# Design review: a minibinder against a DUF371 domain-containing protein

The binder covers a patch of loops and short stretches of strand on a DUF371 domain-containing protein from the TACK group. This surface mixes charged side chains with threonines, serines and a few aromatic rings. The 73-residue starting minibinder meets it with its first helix and part of its second.

Target sequence: MNFSFYAQGHPSVLSTHTTTLELTKEANLRKNGDCIVAVGSSAGLRDLSTLMKDALSSETCRARLTLKLDPHRFVIEGRGAHGLTFSHPTDIVIRKSGFVSDRTLMVYANRAAADLPRSLVELLQDPGRKVLVELTVET

Starting binder: QRNYTSYEVERMVDSLQNFIDVSEKAGLLSARIAKSFRARVLEIARRYPDDANRFARELRALREEVERAVAAN

Every structure and outcome here comes from computation, with nothing measured in a laboratory. Each step makes its swaps in the binder, working from the best design so far, and is compared with that design.

## 1. p.Glu10Met, p.Arg11Tyr and p.Asp21Glu

On the binder's first helix, Glu10 forms salt bridges with target Arg95 and Arg103, Arg11 pairs with target Asp34, and Asp21 has no lasting partner. Once these swaps are made, the binder is predicted to bind more loosely. The variant cannot be placed reliably and is dropped. Lost salt bridges are a plausible cause, though no single swap can be blamed.

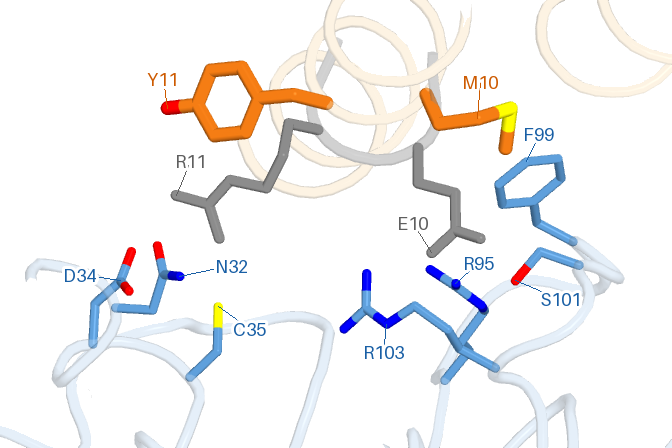
p.Glu10Met and p.Arg11Tyr are overlaid on the earlier pose near target Asp34, Arg95 and Arg103, with old side chains gray, new ones orange and target residues blue. Throughout, dashed lines are the polar contacts of just the one model drawn; the text follows the consensus of the predictions, so the two can differ.

## 2. p.Glu10Lys

Besides bridging the two arginines, binder Glu10 hydrogen-bonds to target Ser101 and rests against target Phe99. Here's what p.Glu10Lys does to this binder: it lowers predicted affinity. No dependable pose emerges, and glutamate stays. A positive lysine would probably be repelled by the arginine pair.

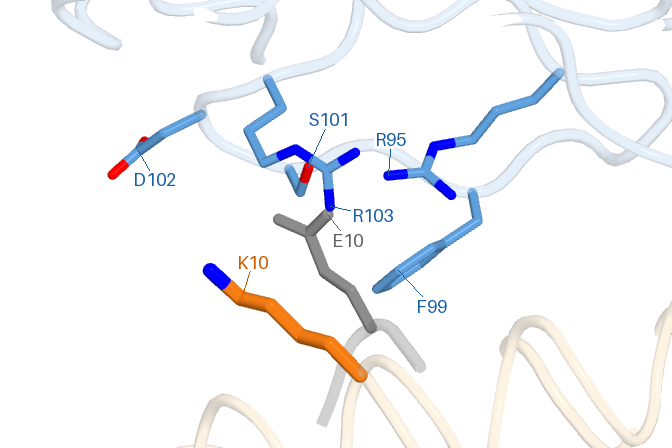
p.Glu10Lys is overlaid on the earlier pose beside target Arg95, Ser101 and Arg103.

## 3. p.Val13Asp

Binder Val13, on the first helix, lies against target Phe99. For this binder, p.Val13Asp is expected to hinder binding. The new contacts are uncertain, and valine is kept. Aspartate likely pays to shed water beside the ring without gaining a charged partner.

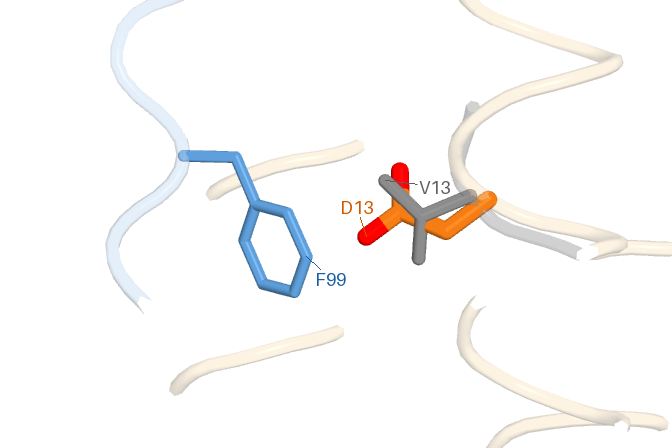
p.Val13Asp is overlaid on the earlier pose beside target Phe99.

## 4. p.Asp14Tyr, p.Asp21Asn and p.Leu42Val

In the binder, Asp14 pairs with target Arg95, Asp21 is unengaged, and second-helix Leu42 leans on target Gly98 and Phe99. The computed outcome of these swaps is a loss of binding. The variant has no clear placement and is set aside. Trading a salt bridge for a bulky ring may contribute, but the three effects cannot be separated.

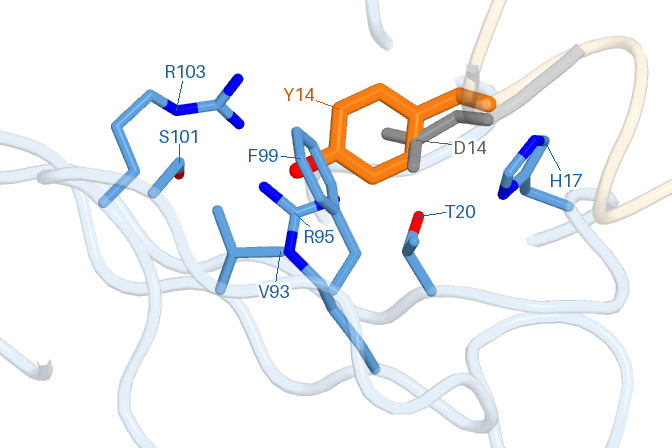
p.Asp14Tyr is overlaid on the earlier pose near target His17, Thr20 and Arg95.

## 5. p.Arg11His, p.Asp14Asn and p.Asp21Arg

Binder Arg11 and Asp14 bridge to target Asp34 and Arg95 respectively, while binder Asp21 makes no regular contact. With these swaps in place, the binder is predicted to hold the target more loosely. Its pose is unresolved, and the starting design stands. Removing both charge pairs could explain this, as could adding an arginine near a partly basic surface.

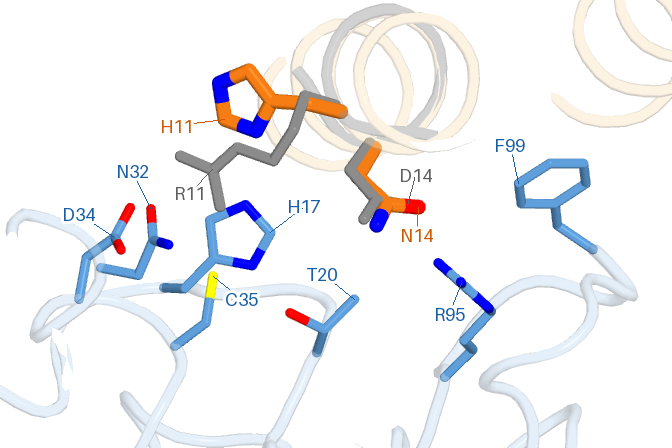
p.Arg11His and p.Asp14Asn are overlaid on the earlier pose near target Asn32, Asp34 and Arg95.

## 6. p.Asn18Val

Binder Asn18, farther along the first helix, hydrogen-bonds to target Thr18. Here's what p.Asn18Val does: it leaves predicted affinity about unchanged, and it is not carried forward. Valine's side chain cannot hydrogen-bond, so the bond may add little in this design, although the variant's uncertain placement weakens that inference.

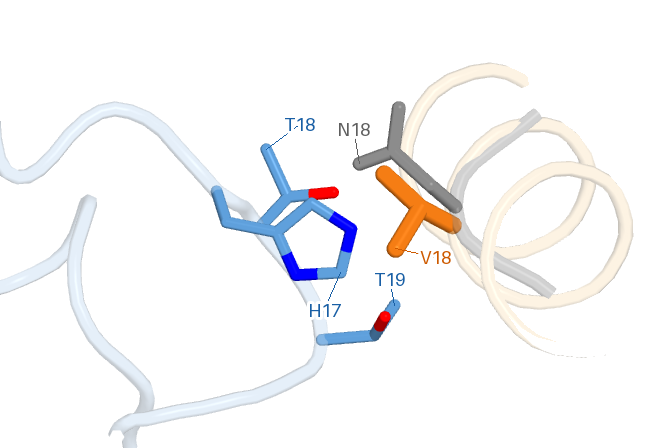
p.Asn18Val is overlaid on the earlier pose beside target His17, Thr18 and Thr19.

## 7. p.Glu10Asp

This swap shortens binder Glu10, the partner of target Arg95, Arg103, Ser101 and Phe99, by one carbon. For this binder, p.Glu10Asp greatly helps predicted binding, giving a new best design so far.

Asp10 keeps the salt bridges and the hydrogen bond to target Ser101. Meanwhile, binder Arg11 leaves target Asp34 for Glu22, touches target Asn32 and approaches the like-charged target Arg103. The shorter acid may let the helix seat differently, with less side-chain flexibility to give up on binding.

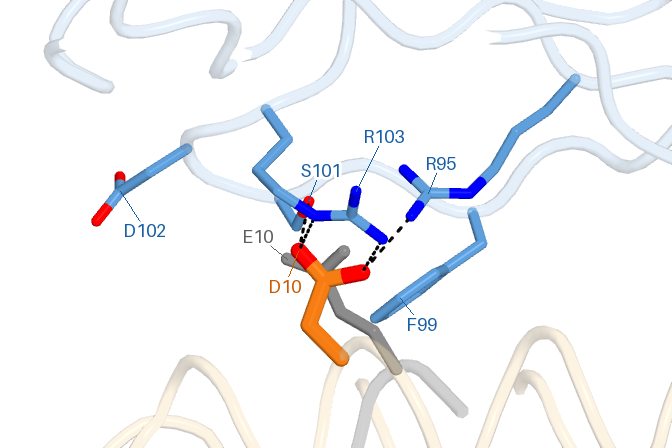
p.Glu10Asp is shown with target Arg95, Phe99, Ser101 and Arg103.

## 8. p.Tyr7Ala

Binder Tyr7, early in the first helix, rests on target Arg103. The modelled outcome of p.Tyr7Ala is a large loss of binding, so tyrosine stays. Alanine makes no persistent contact. The broad ring probably supplies useful packing and may steady the arginine that binder Asp10 engages.

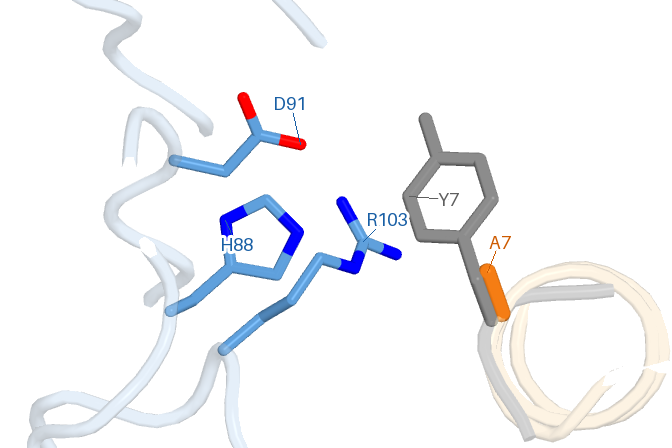
p.Tyr7Ala is shown with target His88, Asp91 and Arg103.

## 9. p.Arg11Gln

Binder Arg11 now pairs with target Glu22 and touches target Asn32, close to target Arg103. Once glutamine replaces it, the binder is predicted to bind far more loosely. No trustworthy pose results, and arginine is retained. Its reach and salt bridge seem to outweigh any repulsion from the nearby positive charge.

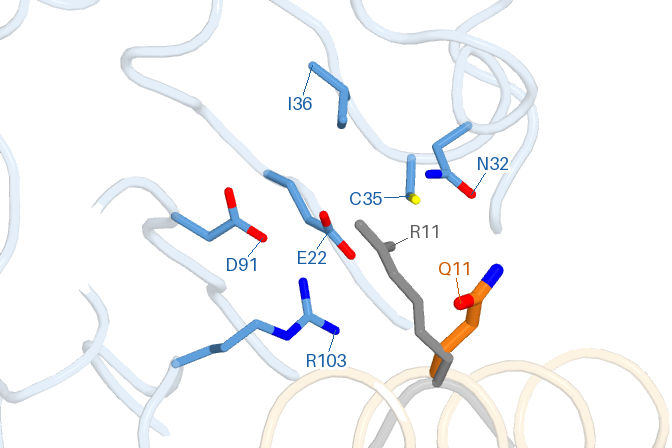
p.Arg11Gln is overlaid on the earlier pose near target Glu22, Asn32 and Arg103.

## 10. p.Asp14Glu

Binder Asp14 sits amid several target residues: it bridges Arg95 and Arg103, touches Thr20, shares a backbone hydrogen bond with His17 and lies near the acidic Glu22. Here's what p.Asp14Glu does: it sharply lowers computed affinity, and it is rejected. The new contacts cannot be assigned. A longer acid might fit the arginines poorly or push its charge toward target Glu22.

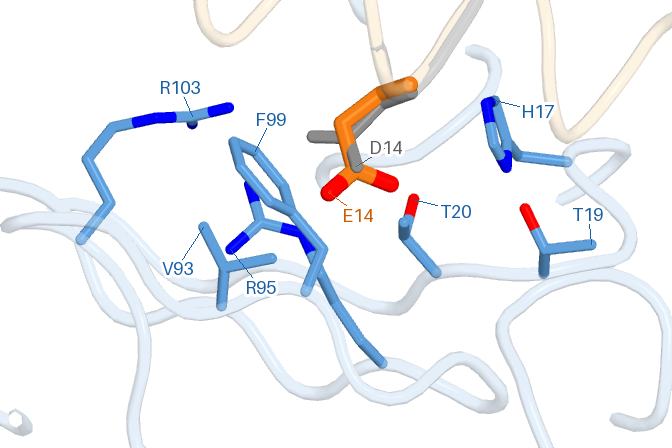
p.Asp14Glu is overlaid on the earlier pose near target His17, Thr20, Arg95 and Arg103.

## 11. p.Leu42Glu

On the binder's second helix, Leu42 lies against target Gly98 and Phe99. For this binder, p.Leu42Glu is predicted to help binding, and it joins p.Glu10Asp in the best design so far. Glu42 has no consistent target partner here, so the contacts do not explain the gain.

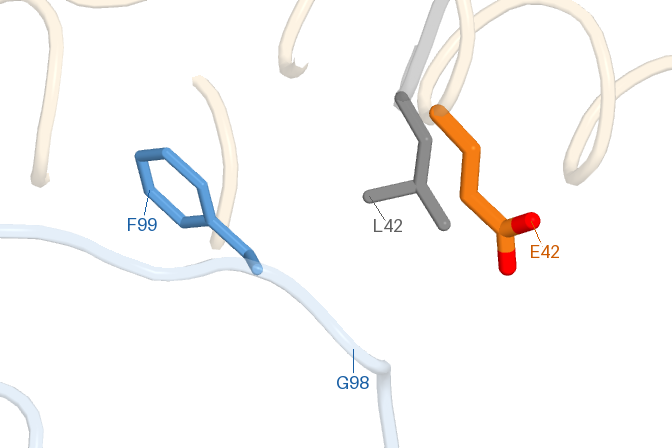
p.Leu42Glu is shown with target Gly98 and Phe99.

## 12. p.Asp50Asn

Binder Asp50 sits in a loop with no lasting target contact. The outcome of p.Asp50Asn is a predicted loss of binding, and aspartate remains. Asparagine is equally unengaged, leaving the result unexplained by contacts.

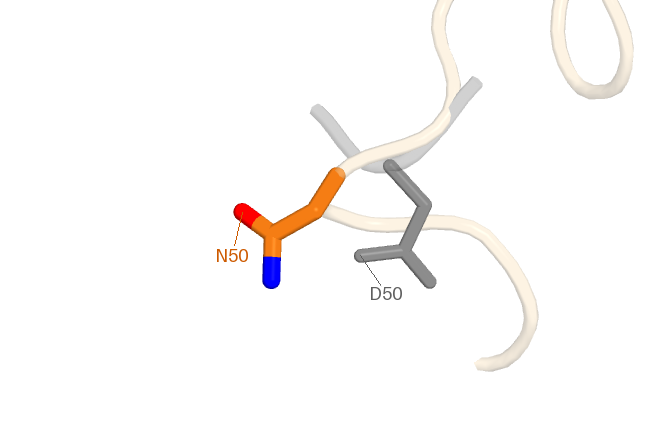
p.Asp50Asn is shown with no target residue close enough to draw.

## 13. p.Tyr7Asn, p.Asp10Lys and p.Asp14Asn

Binder Tyr7 covers target Arg103, while binder Asp10 and Asp14 each bridge target Arg95 and Arg103. Once all three are swapped, the binder is expected to bind much more weakly. The variant finds no convincing pose and is discarded. Losing the ring and reversing the charge echo steps 8 and 2, but each swap's share is unknown.

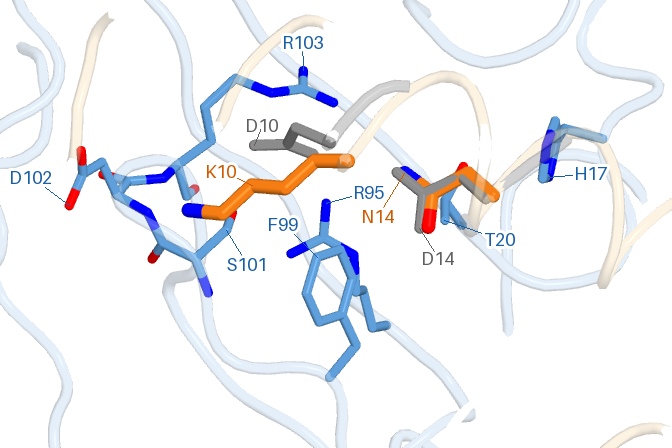
p.Asp14Asn and p.Asp10Lys are overlaid on the earlier pose near target Thr20, Arg95 and Arg103.

## 14. p.Asp14Gln, p.Gln17Glu and p.Asn18Asp

In the binder, Asp14 bridges the target's arginine pair near target Glu22, Gln17 touches target Thr19, and Asn18 contacts target His17 and Thr18. Here's what these swaps do together: they raise predicted affinity, and all three are carried forward.

Gln14 trades the salt bridges for hydrogen bonds to target Thr20, Glu22 and Arg103, keeping the backbone bond with target His17. Glu17 adds a hydrogen bond to target Ser97, and Asp18 preserves its predecessor's contacts. Elsewhere, binder Asp10 gains contact with target Phe99, and binder Arg11 loses a salt bridge to target Asp91. Relief of repulsion near target Glu22 and a richer hydrogen-bond network are plausible reasons, but the gain belongs to the set.

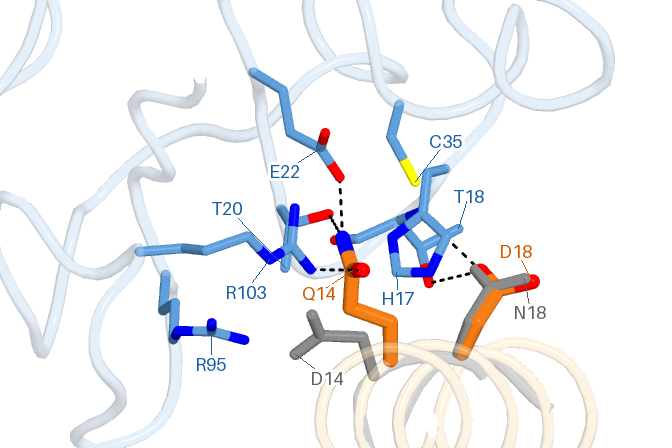
p.Asp14Gln and p.Asn18Asp are shown with target His17, Thr18, Thr20, Glu22 and Arg103.

## 15. p.Glu42Leu

Binder Glu42 now touches target Gly98 and hydrogen-bonds to its backbone. For this binder, restoring leucine strongly hinders modelled binding, so glutamate stays. The variant's placement is doubtful. Leucine's side chain cannot make that bond, which may matter here, although step 11 favors glutamate even without it.

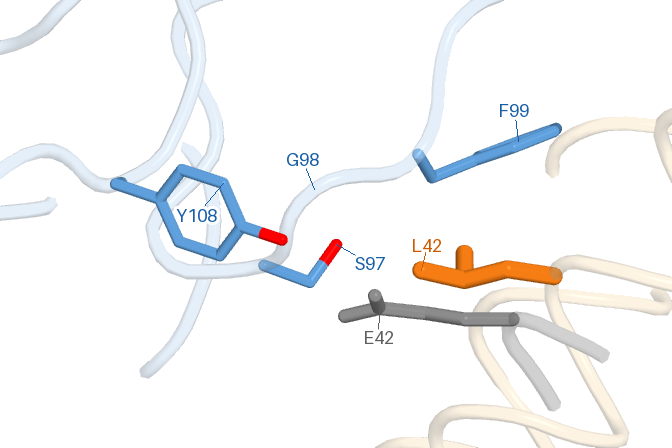
p.Glu42Leu is shown with target Ser97, Gly98, Phe99 and Tyr108.

## 16. p.Arg11Tyr

Binder Arg11 still pairs with target Glu22 and lies against target Asn32. The computed outcome of p.Arg11Tyr is a large loss of binding, and the swap is dropped. Tyrosine rests on target Arg103 instead. Binder Tyr7 and Gln14 gain packing against target His88 and His17 respectively, but binder Asp10 leaves target Phe99, and Gln14 loses its hydrogen bond to target Thr20. Together with step 9, this suggests that neutral side chains cannot make up for the salt bridge.

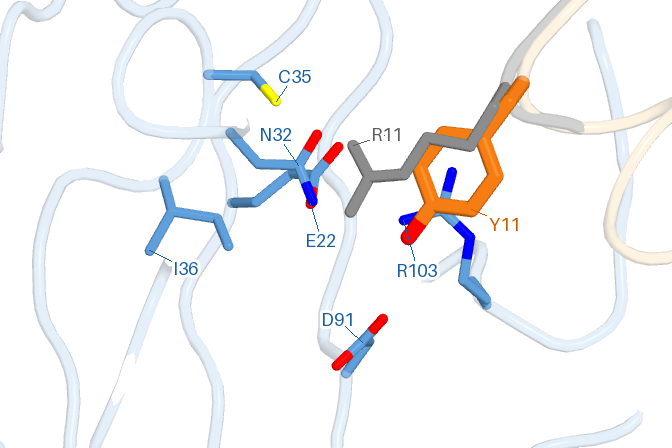
p.Arg11Tyr is shown with target Glu22, Asn32, Asp91 and Arg103.

## The final design

The best design overall carries p.Glu10Asp, p.Asp14Gln, p.Gln17Glu, p.Asn18Asp and p.Leu42Glu. It is predicted to bind far better than the start, with a confidently modelled interface.

Final binder: QRNYTSYEVDRMVQSLEDFIDVSEKAGLLSARIAKSFRARVEEIARRYPDDANRFARELRALREEVERAVAAN

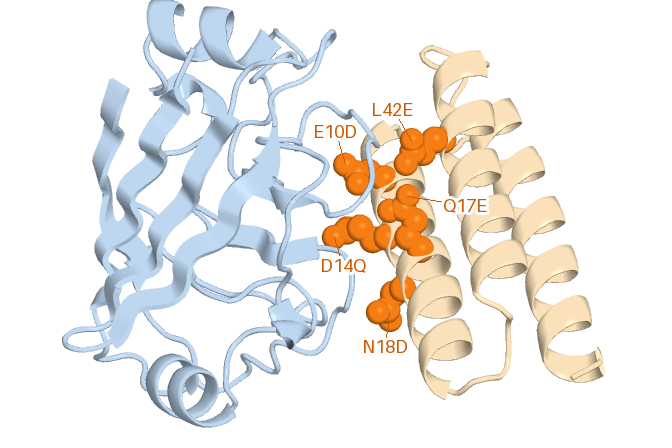
The whole final complex shows the target in pale blue, the binder in pale orange and side chains that differ from the start as orange spheres.

## What this target wants

The predictions favor a largely polar first helix fitted around target Arg95, Arg103 and Glu22. On the binder, that means a short acid at position 10 for the arginine pair, arginine at 11 for target Glu22, and tyrosine at 7 against target Arg103. Binder Gln14, Glu17 and Asp18 are favored as a hydrogen-bonding group.

Target Phe99 appears to want nonpolar cover, supplied by binder Val13 along with the untested Ala45 and Phe55. Next to it, at target Gly98, the predictions prefer glutamate to leucine at binder position 42.

Within the binder, they argue against lysine at 10, glutamine or tyrosine at 11, alanine at 7, aspartate at 13 and, for unclear reasons, asparagine at 50. Length deserves as much care as charge: aspartate is strongly favored over glutamate at both 10 and 14.